# Mutating a minibinder against a UBN2 domain-containing protein

The target was a UBN2 domain-containing protein from rosids, possibly a single domain of it.

Target sequence: MSAIRDRNNELLLILKCKTMSEFQQYKDTFLARVMHRSDRNSSFWKEIFFSSLPHLFGEKVRNKIKQKYRGLIPYDNCTYGDLISEINAVGIELCNDLKLRKQIKRERLTSKRRIRRIL

Starting binder: SDEDKEKLLEAIDYYLEYEEMEESGEADEDEVEEVYDKAVDAFDEVDGNGDEIADLLKEVLENQ

This is the structural model for those sequences.
Amino acid sequence: MSAIRDRNNELLLILKCKTMSEFQQYKDTFLARVMHRSDRNSSFWKEIFFSSLPHLFGEKVRNKIKQKYRGLIPYDNCTYGDLISEINAVGIELCNDLKLRKQIKRERLTSKRRIRRIL
Amino acid sequence: SDEDKEKLLEAIDYYLEYEEMEESGEADEDEVEEVYDKAVDAFDEVDGNGDEIADLLKEVLENQ
């Protein structure tokens, strides 16, 4: 019982990226470990690479790639470098969203202050 | 700078937390706004225009 549970726990714990602040360490560790495997370029390990990212971030990356390739992720035609480039593209999109939402937030707070002063 | 890179990733992480809270619908609106404000505050501490932000992200996400 404990040997099976220990193996499963090792698999679950080793390959997680809980926050994007940890991404560089996660990436370096994952790549160093996967490069020793004969199946390192399989779709399985490339999918694990994404699935260990923060949930919503990983989903955004997958959806972005699927939009480019008619609903598929062409893992067989992608390097890990290609996958990381898509991760960067999503990061840029989130920053652009932050800029936009910052403007909307500022307008909302300004309206709130005007209403309070009238009352 | 290394501080800008850390703040940029912090902003992204708070923004993802904000989105998770919004999708779940379980968090109080004041709690959701507080997390969103942390994301904006962290992002405001990063110097640069859009191109400089993109270069910083490339350094922390694509590069060593």

Every binding outcome here rests on a prediction of the interface, and the structures too were computed, not measured.

## Step 1: Q64N

Q64, the binder's last residue, only grazed target Q24. Shortening it to asparagine left predicted binding about unchanged. N64 lay against target Q24 and made a backbone hydrogen bond to it, which seemed to add little at the chain's end. The starting binder remained the working design.

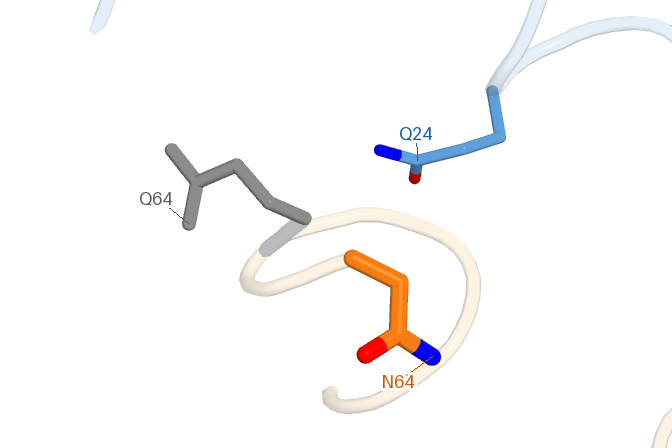
Q64N beside target Q24, with the old side chain gray, the new one orange and the target's residues blue. Only one of the repeated predictions is pictured each time, with dashes for its possible hydrogen bonds; the text goes by what most predictions agree on, which may be fewer bonds.

## Step 2: A11V and E20F

On binder helix 1, A11 brushed target L98 and E20 rested on target L56. The pair came out about level in the prediction and was not kept. V11 remained marginal and F20 still met target L56, so the added hydrophobic bulk apparently found little new surface to cover.

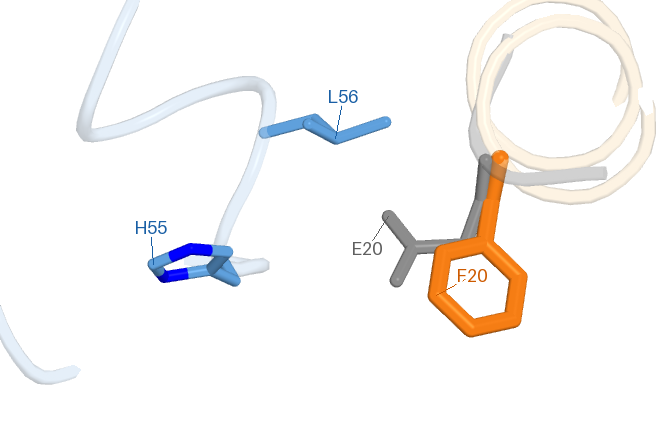
E20F with target H55 and L56.

## Step 3: D13E and E62Q

Binder D13 sat against target T19 and M20, hydrogen bonding to the M20 and S21 backbone and the S21 side chain. E62, on helix 3, touched target I84 and N88 and hydrogen bonded to S85. Predicted affinity was far lower, and both mutations were dropped.

E13 held only target M20, while Q62 hardly engaged the target. Glutamate may be too long for the aspartate's hydrogen bond network, though either mutation could have caused the loss.

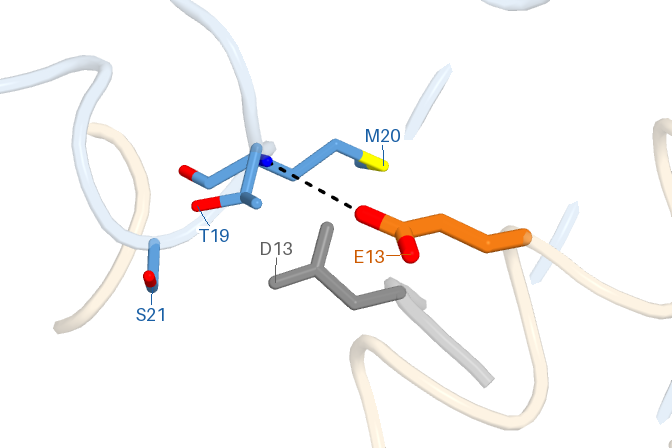
D13E with target T19, M20 and S21.

## Step 4: L16F

L16, on binder helix 1, nestled against target F57 and L94. With phenylalanine, the design was far less likely to bind, by the model, so leucine stayed. The variant could not be placed reliably on the target, perhaps because a rigid ring fitted this hydrophobic patch poorly.

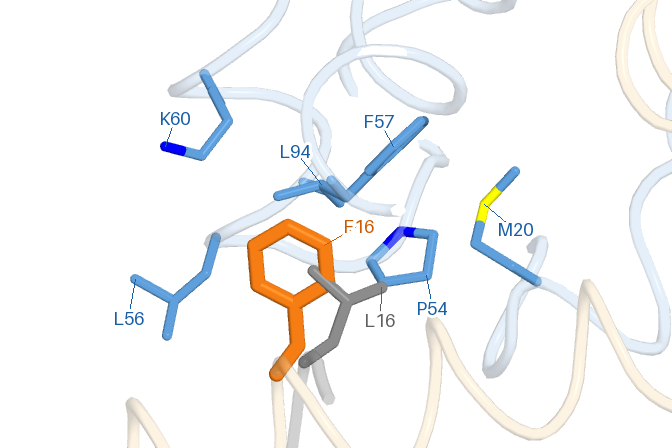
L16F among target M20, L56, F57 and L94.

## Step 5: V40L

V40, on binder helix 2, touched target K102. Leucine came out ahead in the prediction and entered the working design. L40 reached target R101 as well as K102, and its extra length probably covered more of the nonpolar stems of these basic side chains.

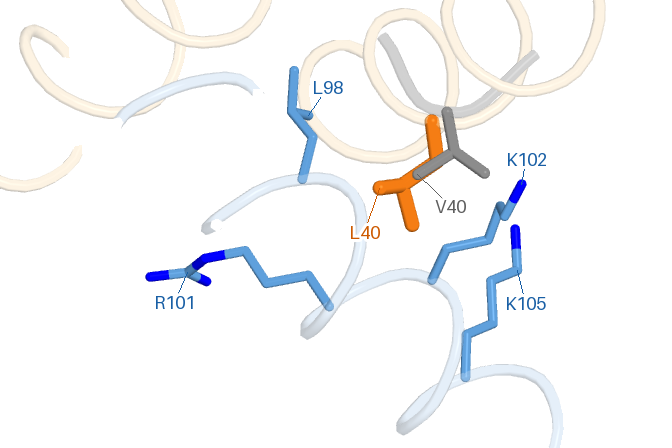
V40L with target L98, R101, K102 and K105.

## Step 6: D13N and I53V

Binder D13 hydrogen bonded to target M20 and S21, and I53, on helix 3, lay against target C95. The pair was predicted to destabilize the complex greatly and was discarded.

V53 still met target C95, but N13 lost the bond to the target's S21 backbone and the packing against T19 and M20. A negative charge may suit the exposed backbone amides at the start of this target helix better than a neutral group, although D13N was not tested alone.

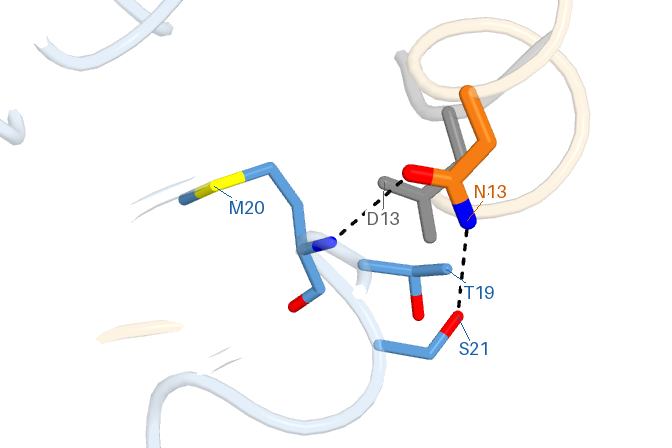
D13N with target T19, M20 and S21.

## Step 7: I12V and D13E

Binder I12 bridged target M20 and C95, next to D13 and its hydrogen bonds to target M20 and S21. The variant fell far behind in the prediction and was set aside. No dependable bound arrangement emerged. A smaller hydrophobic residue beside a longer acid may have disturbed both neighboring contacts.

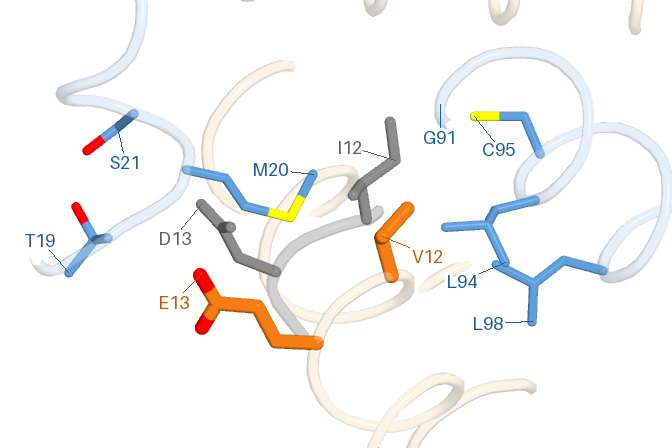
I12V and D13E near target T19, M20, S21 and C95.

## Step 8: Y18M

Y18, on binder helix 1, hydrogen bonded to target R101. Methionine reduced predicted binding, so tyrosine was retained. M18 scarcely reached target R101, and binder Y15 switched its hydrogen bond from that arginine to target D97. Losing the Y18 hydroxyl probably loosened the hold on the arginine.

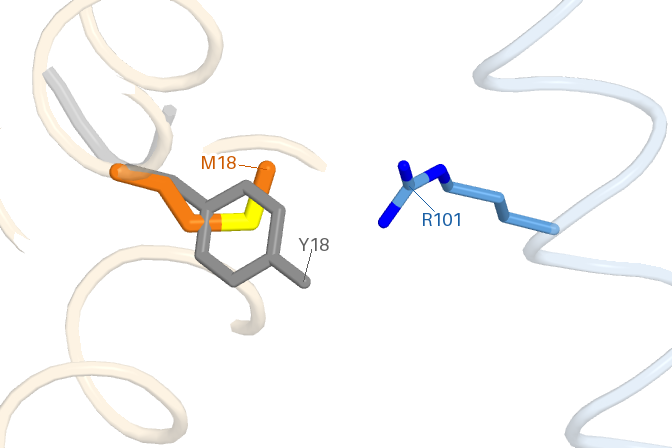
Y18M beside target R101.

## Step 9: I12E and D44A

Binder I12 contacted target M20 and C95, while D44, on helix 2, formed salt bridges with target K102 and R106. Predicted affinity dropped sharply, and neither mutation was kept. The modelled complex was too uncertain to show contacts. Burying a charge at a hydrophobic site and removing the salt bridges were both plausible causes.

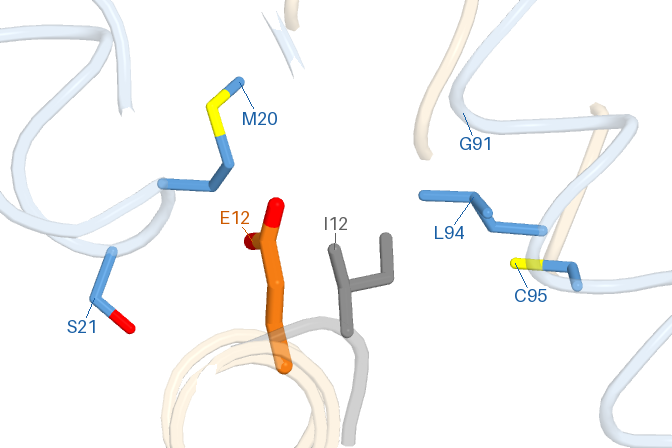
I12E laid onto the earlier design's pose, near target M20, L94 and C95.

## Step 10: E23N and L61F

Binder E23, on helix 1, skimmed target L56, and L61, on helix 3, touched target F23. Together the mutations improved predicted binding, and both joined the working design.

N23 stayed peripheral, whereas F61 contacted target M20, F23, I87 and N88. The ring probably filled the space between two target helices more completely, though this step did not separate the mutations.

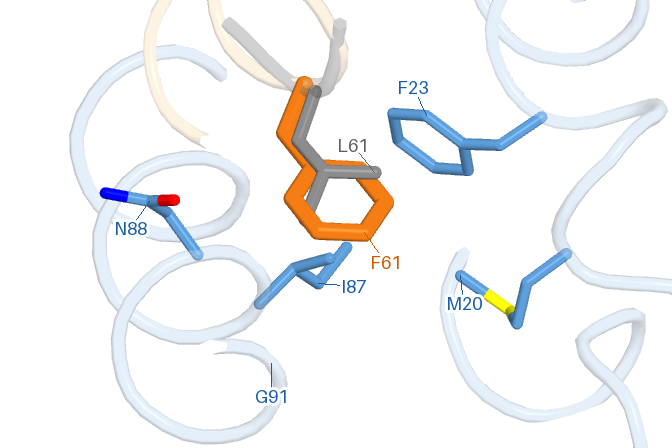
L61F among target M20, F23, I87 and N88.

## Step 11: Y36M and V60I

Binder Y36, on helix 2, leaned on target R101, and V60, on helix 3, just reached target Q24. The pair was predicted to stabilize the complex and was carried forward.

M36 kept the contact with target R101, and I60 made a backbone hydrogen bond to target Q24. Binder Y18 now also packed against target R101, and binder I12 reached target F57, while a few other contacts lapsed. The binder may have settled more favorably overall, but neither mutation could be credited alone.

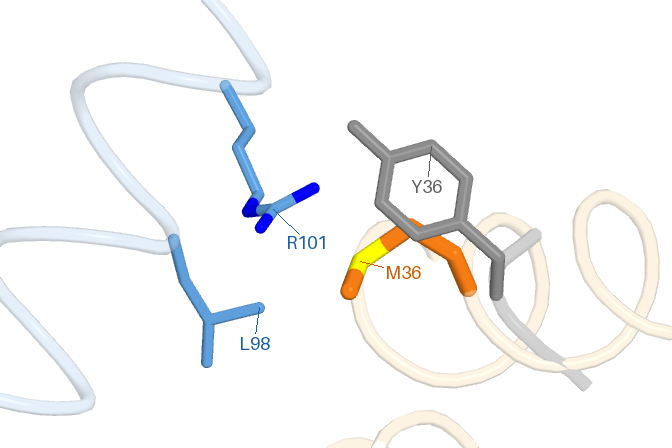
Y36M with target L98 and R101.

## Step 12: F61L and N63D

Binder F61 sat among target M20, F23, I87 and N88, and N63, in the terminal loop, hydrogen bonded to target Q24 and D28. This variant came out behind in the prediction and was dropped. L61 no longer reached target M20, and D63 had no lasting contact, possibly because target D28 repelled it. Either loss might have contributed.

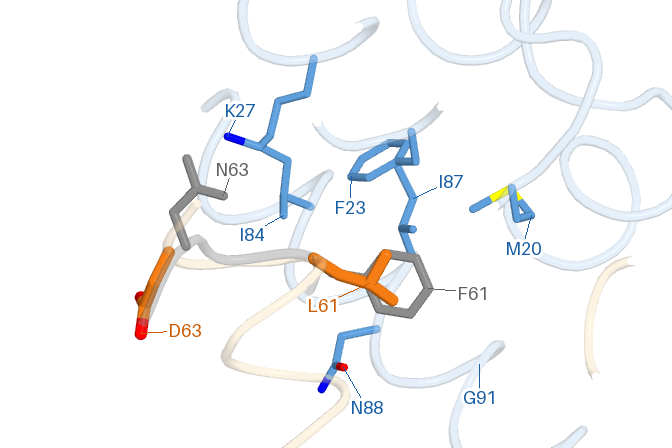
F61L and N63D near target M20, F23, K27, I87 and N88.

## Step 13: F61L

Here only binder F61 was changed, at its site among target M20, F23, I87 and N88. Predicted affinity was much lower, and phenylalanine stayed.

L61 again lost target M20, and binder I12 again lost target F57. This isolated the value of the ring, which likely lay in filling the site as far as target M20. It also meant that N63D was not needed to explain the previous loss.

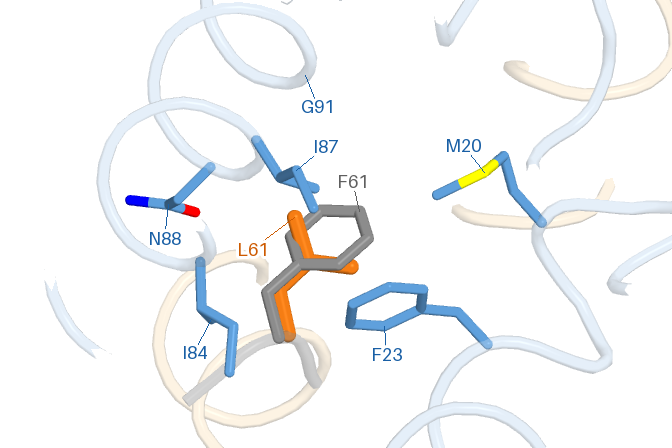
F61L among target M20, F23, I87 and N88.

## Step 14: Y15R

Y15, on binder helix 1, covered target L94, D97 and L98 and hydrogen bonded to D97. Arginine made little difference to predicted binding and was not adopted. R15 formed a salt bridge with target D97, but reduced packing and the nearby positive charge of target R101 may have cancelled the benefit.

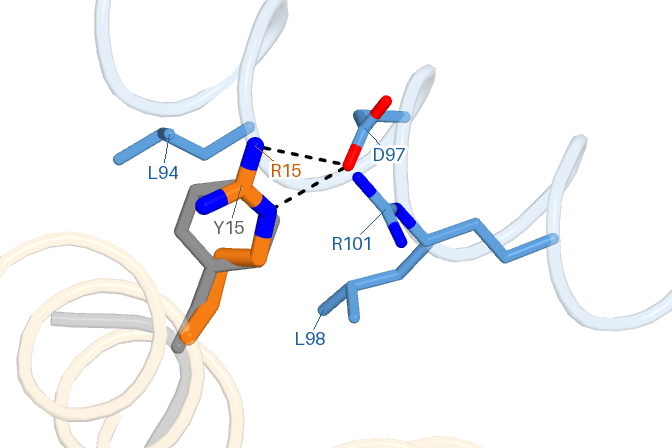
Y15R with target L94, D97, L98 and R101.

## Step 15: E19I

E19, on binder helix 1, formed a salt bridge with target K60. By the model, the isoleucine variant was about as likely to bind, and the working design stood. I19 rested on target L56 instead, apparently trading a charge pair for a hydrophobic contact of similar worth.

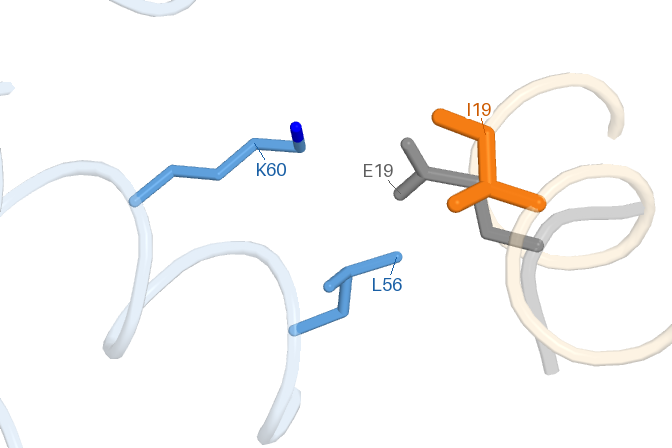
E19I with target L56 and K60.

## Step 16: I12L and Y15H

Binder I12 touched target M20, F57 and C95, while Y15 lay across target L94, D97 and L98. Predicted affinity held roughly steady, and the pair was not kept. L12 shifted to target L94, and H15 preserved the packing against target L94 and L98 and the hydrogen bond to D97. Each replacement probably retained enough of the original chemistry.

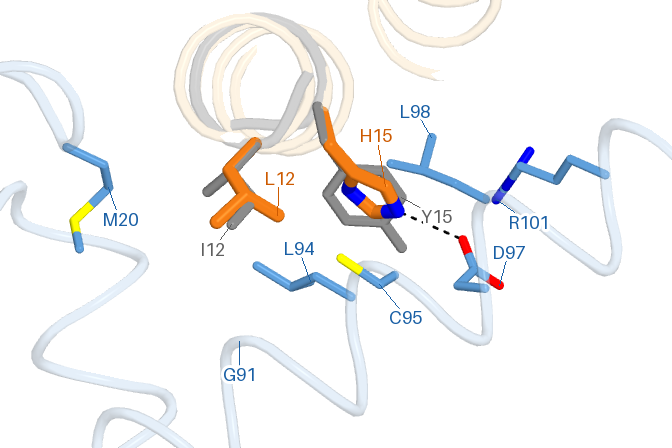
I12L and Y15H near target M20, L94, C95, D97 and L98.

## Step 17: E10Q and A54W

Binder E10, on helix 1, and A54, on helix 3, made glancing contact with target S21 and I92, respectively. The prediction showed no clear change, so neither mutation was taken up. Q10 remained marginal, while W54 spread over target I92 and N96. The contacts did not explain why this added packing brought no gain.

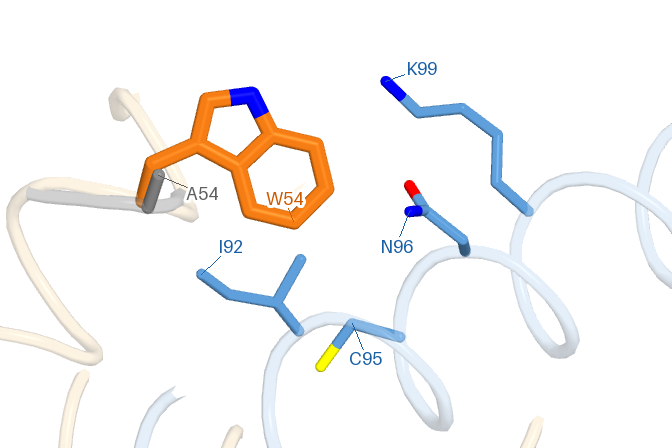
A54W with target I92, C95, N96 and K99.

## Step 18: K58P and N63Q

K58, on binder helix 3, lightly touched target N88, and N63 hydrogen bonded to target Q24 and D28. Predicted binding was reduced, and the pair was discarded.

P58 pressed against target N88, and Q63 made backbone hydrogen bonds to target Q24 and K27 but lost D28. Proline may have strained the helix, though its effect could not be separated from that of N63Q.

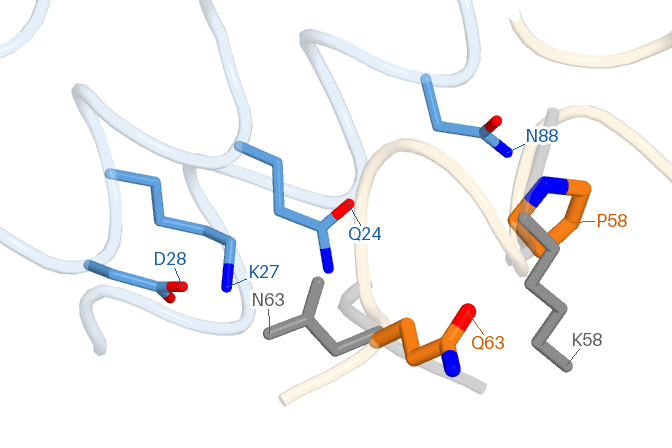
K58P and N63Q with target Q24, K27, D28 and N88.

## Step 19: L16Y and D37Q

Binder L16 contacted target L56 and F57, and D37, on helix 2, formed a salt bridge with target K105. The mutations were predicted to destabilize the complex and were left out.

Y16 additionally reached target K60 and L94, but binder I12 lost target C95. Q37 retained only a hydrogen bond to target K105. As with L16F, a ring may have crowded the site, and the lost salt bridge could also have mattered.

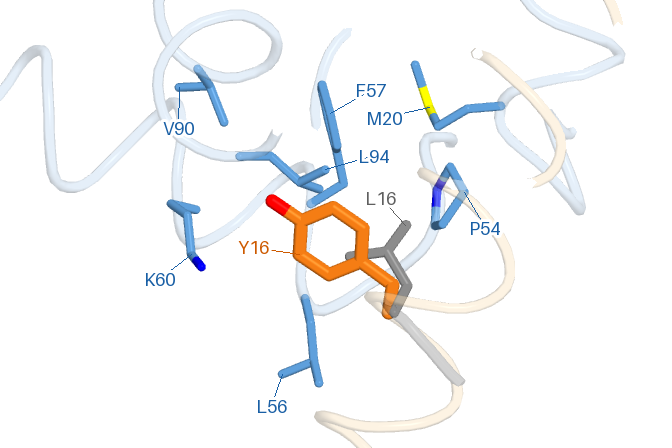
L16Y among target L56, F57, K60 and L94.

## The final design

The best design was the one from step 11. It carried E23N, Y36M, V40L, V60I and L61F, and came out far ahead of the starting binder in the prediction, with a confidently modelled interface.

Final binder: SDEDKEKLLEAIDYYLEYEEMENSGEADEDEVEEVMDKALDAFDEVDGNGDEIADLLKEIFENQ

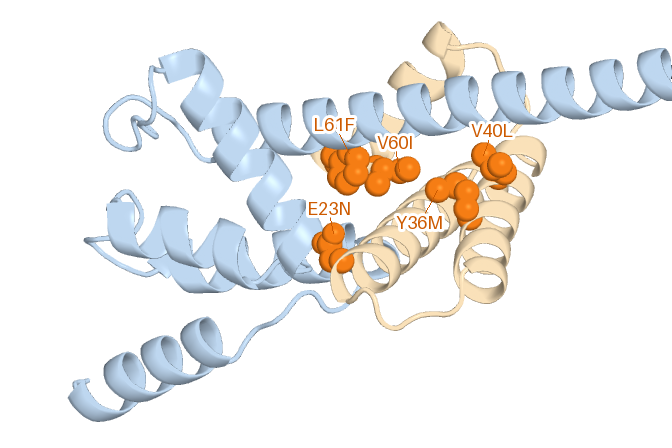
The whole final complex, with the target pale blue, the binder pale orange and side chains that differ from the start as orange spheres.

## What the predictions favored

The predictions favored hydrophobic side chains sized to their sites. The clearest cases were phenylalanine at binder position 61, among target M20, F23, I87 and N88, and leucine at 40, along target L98, R101 and K102. Aliphatic residues suited binder positions 12 and 16 near target F57. Binder F43, I53 and L57 covered target C95, and M36 and I60 were favored as a pair.

Around this core, the preferred binder had a short acid at 13 for the target's M20 and S21 backbone, and tyrosine at 18 for target R101. It also kept acids at 37 and 44, facing target K105 and K102, although all evidence for these three acids came from paired mutations. Binder positions 15, 19, 20, 54 and 64 tolerated the replacements tried without predicted gain.

The predictions argued against shrinking binder F61, replacing Y18 with methionine or putting an aromatic ring at 16. Less directly, they disfavored altering D13, placing a charge at 12 or introducing proline into helix 3.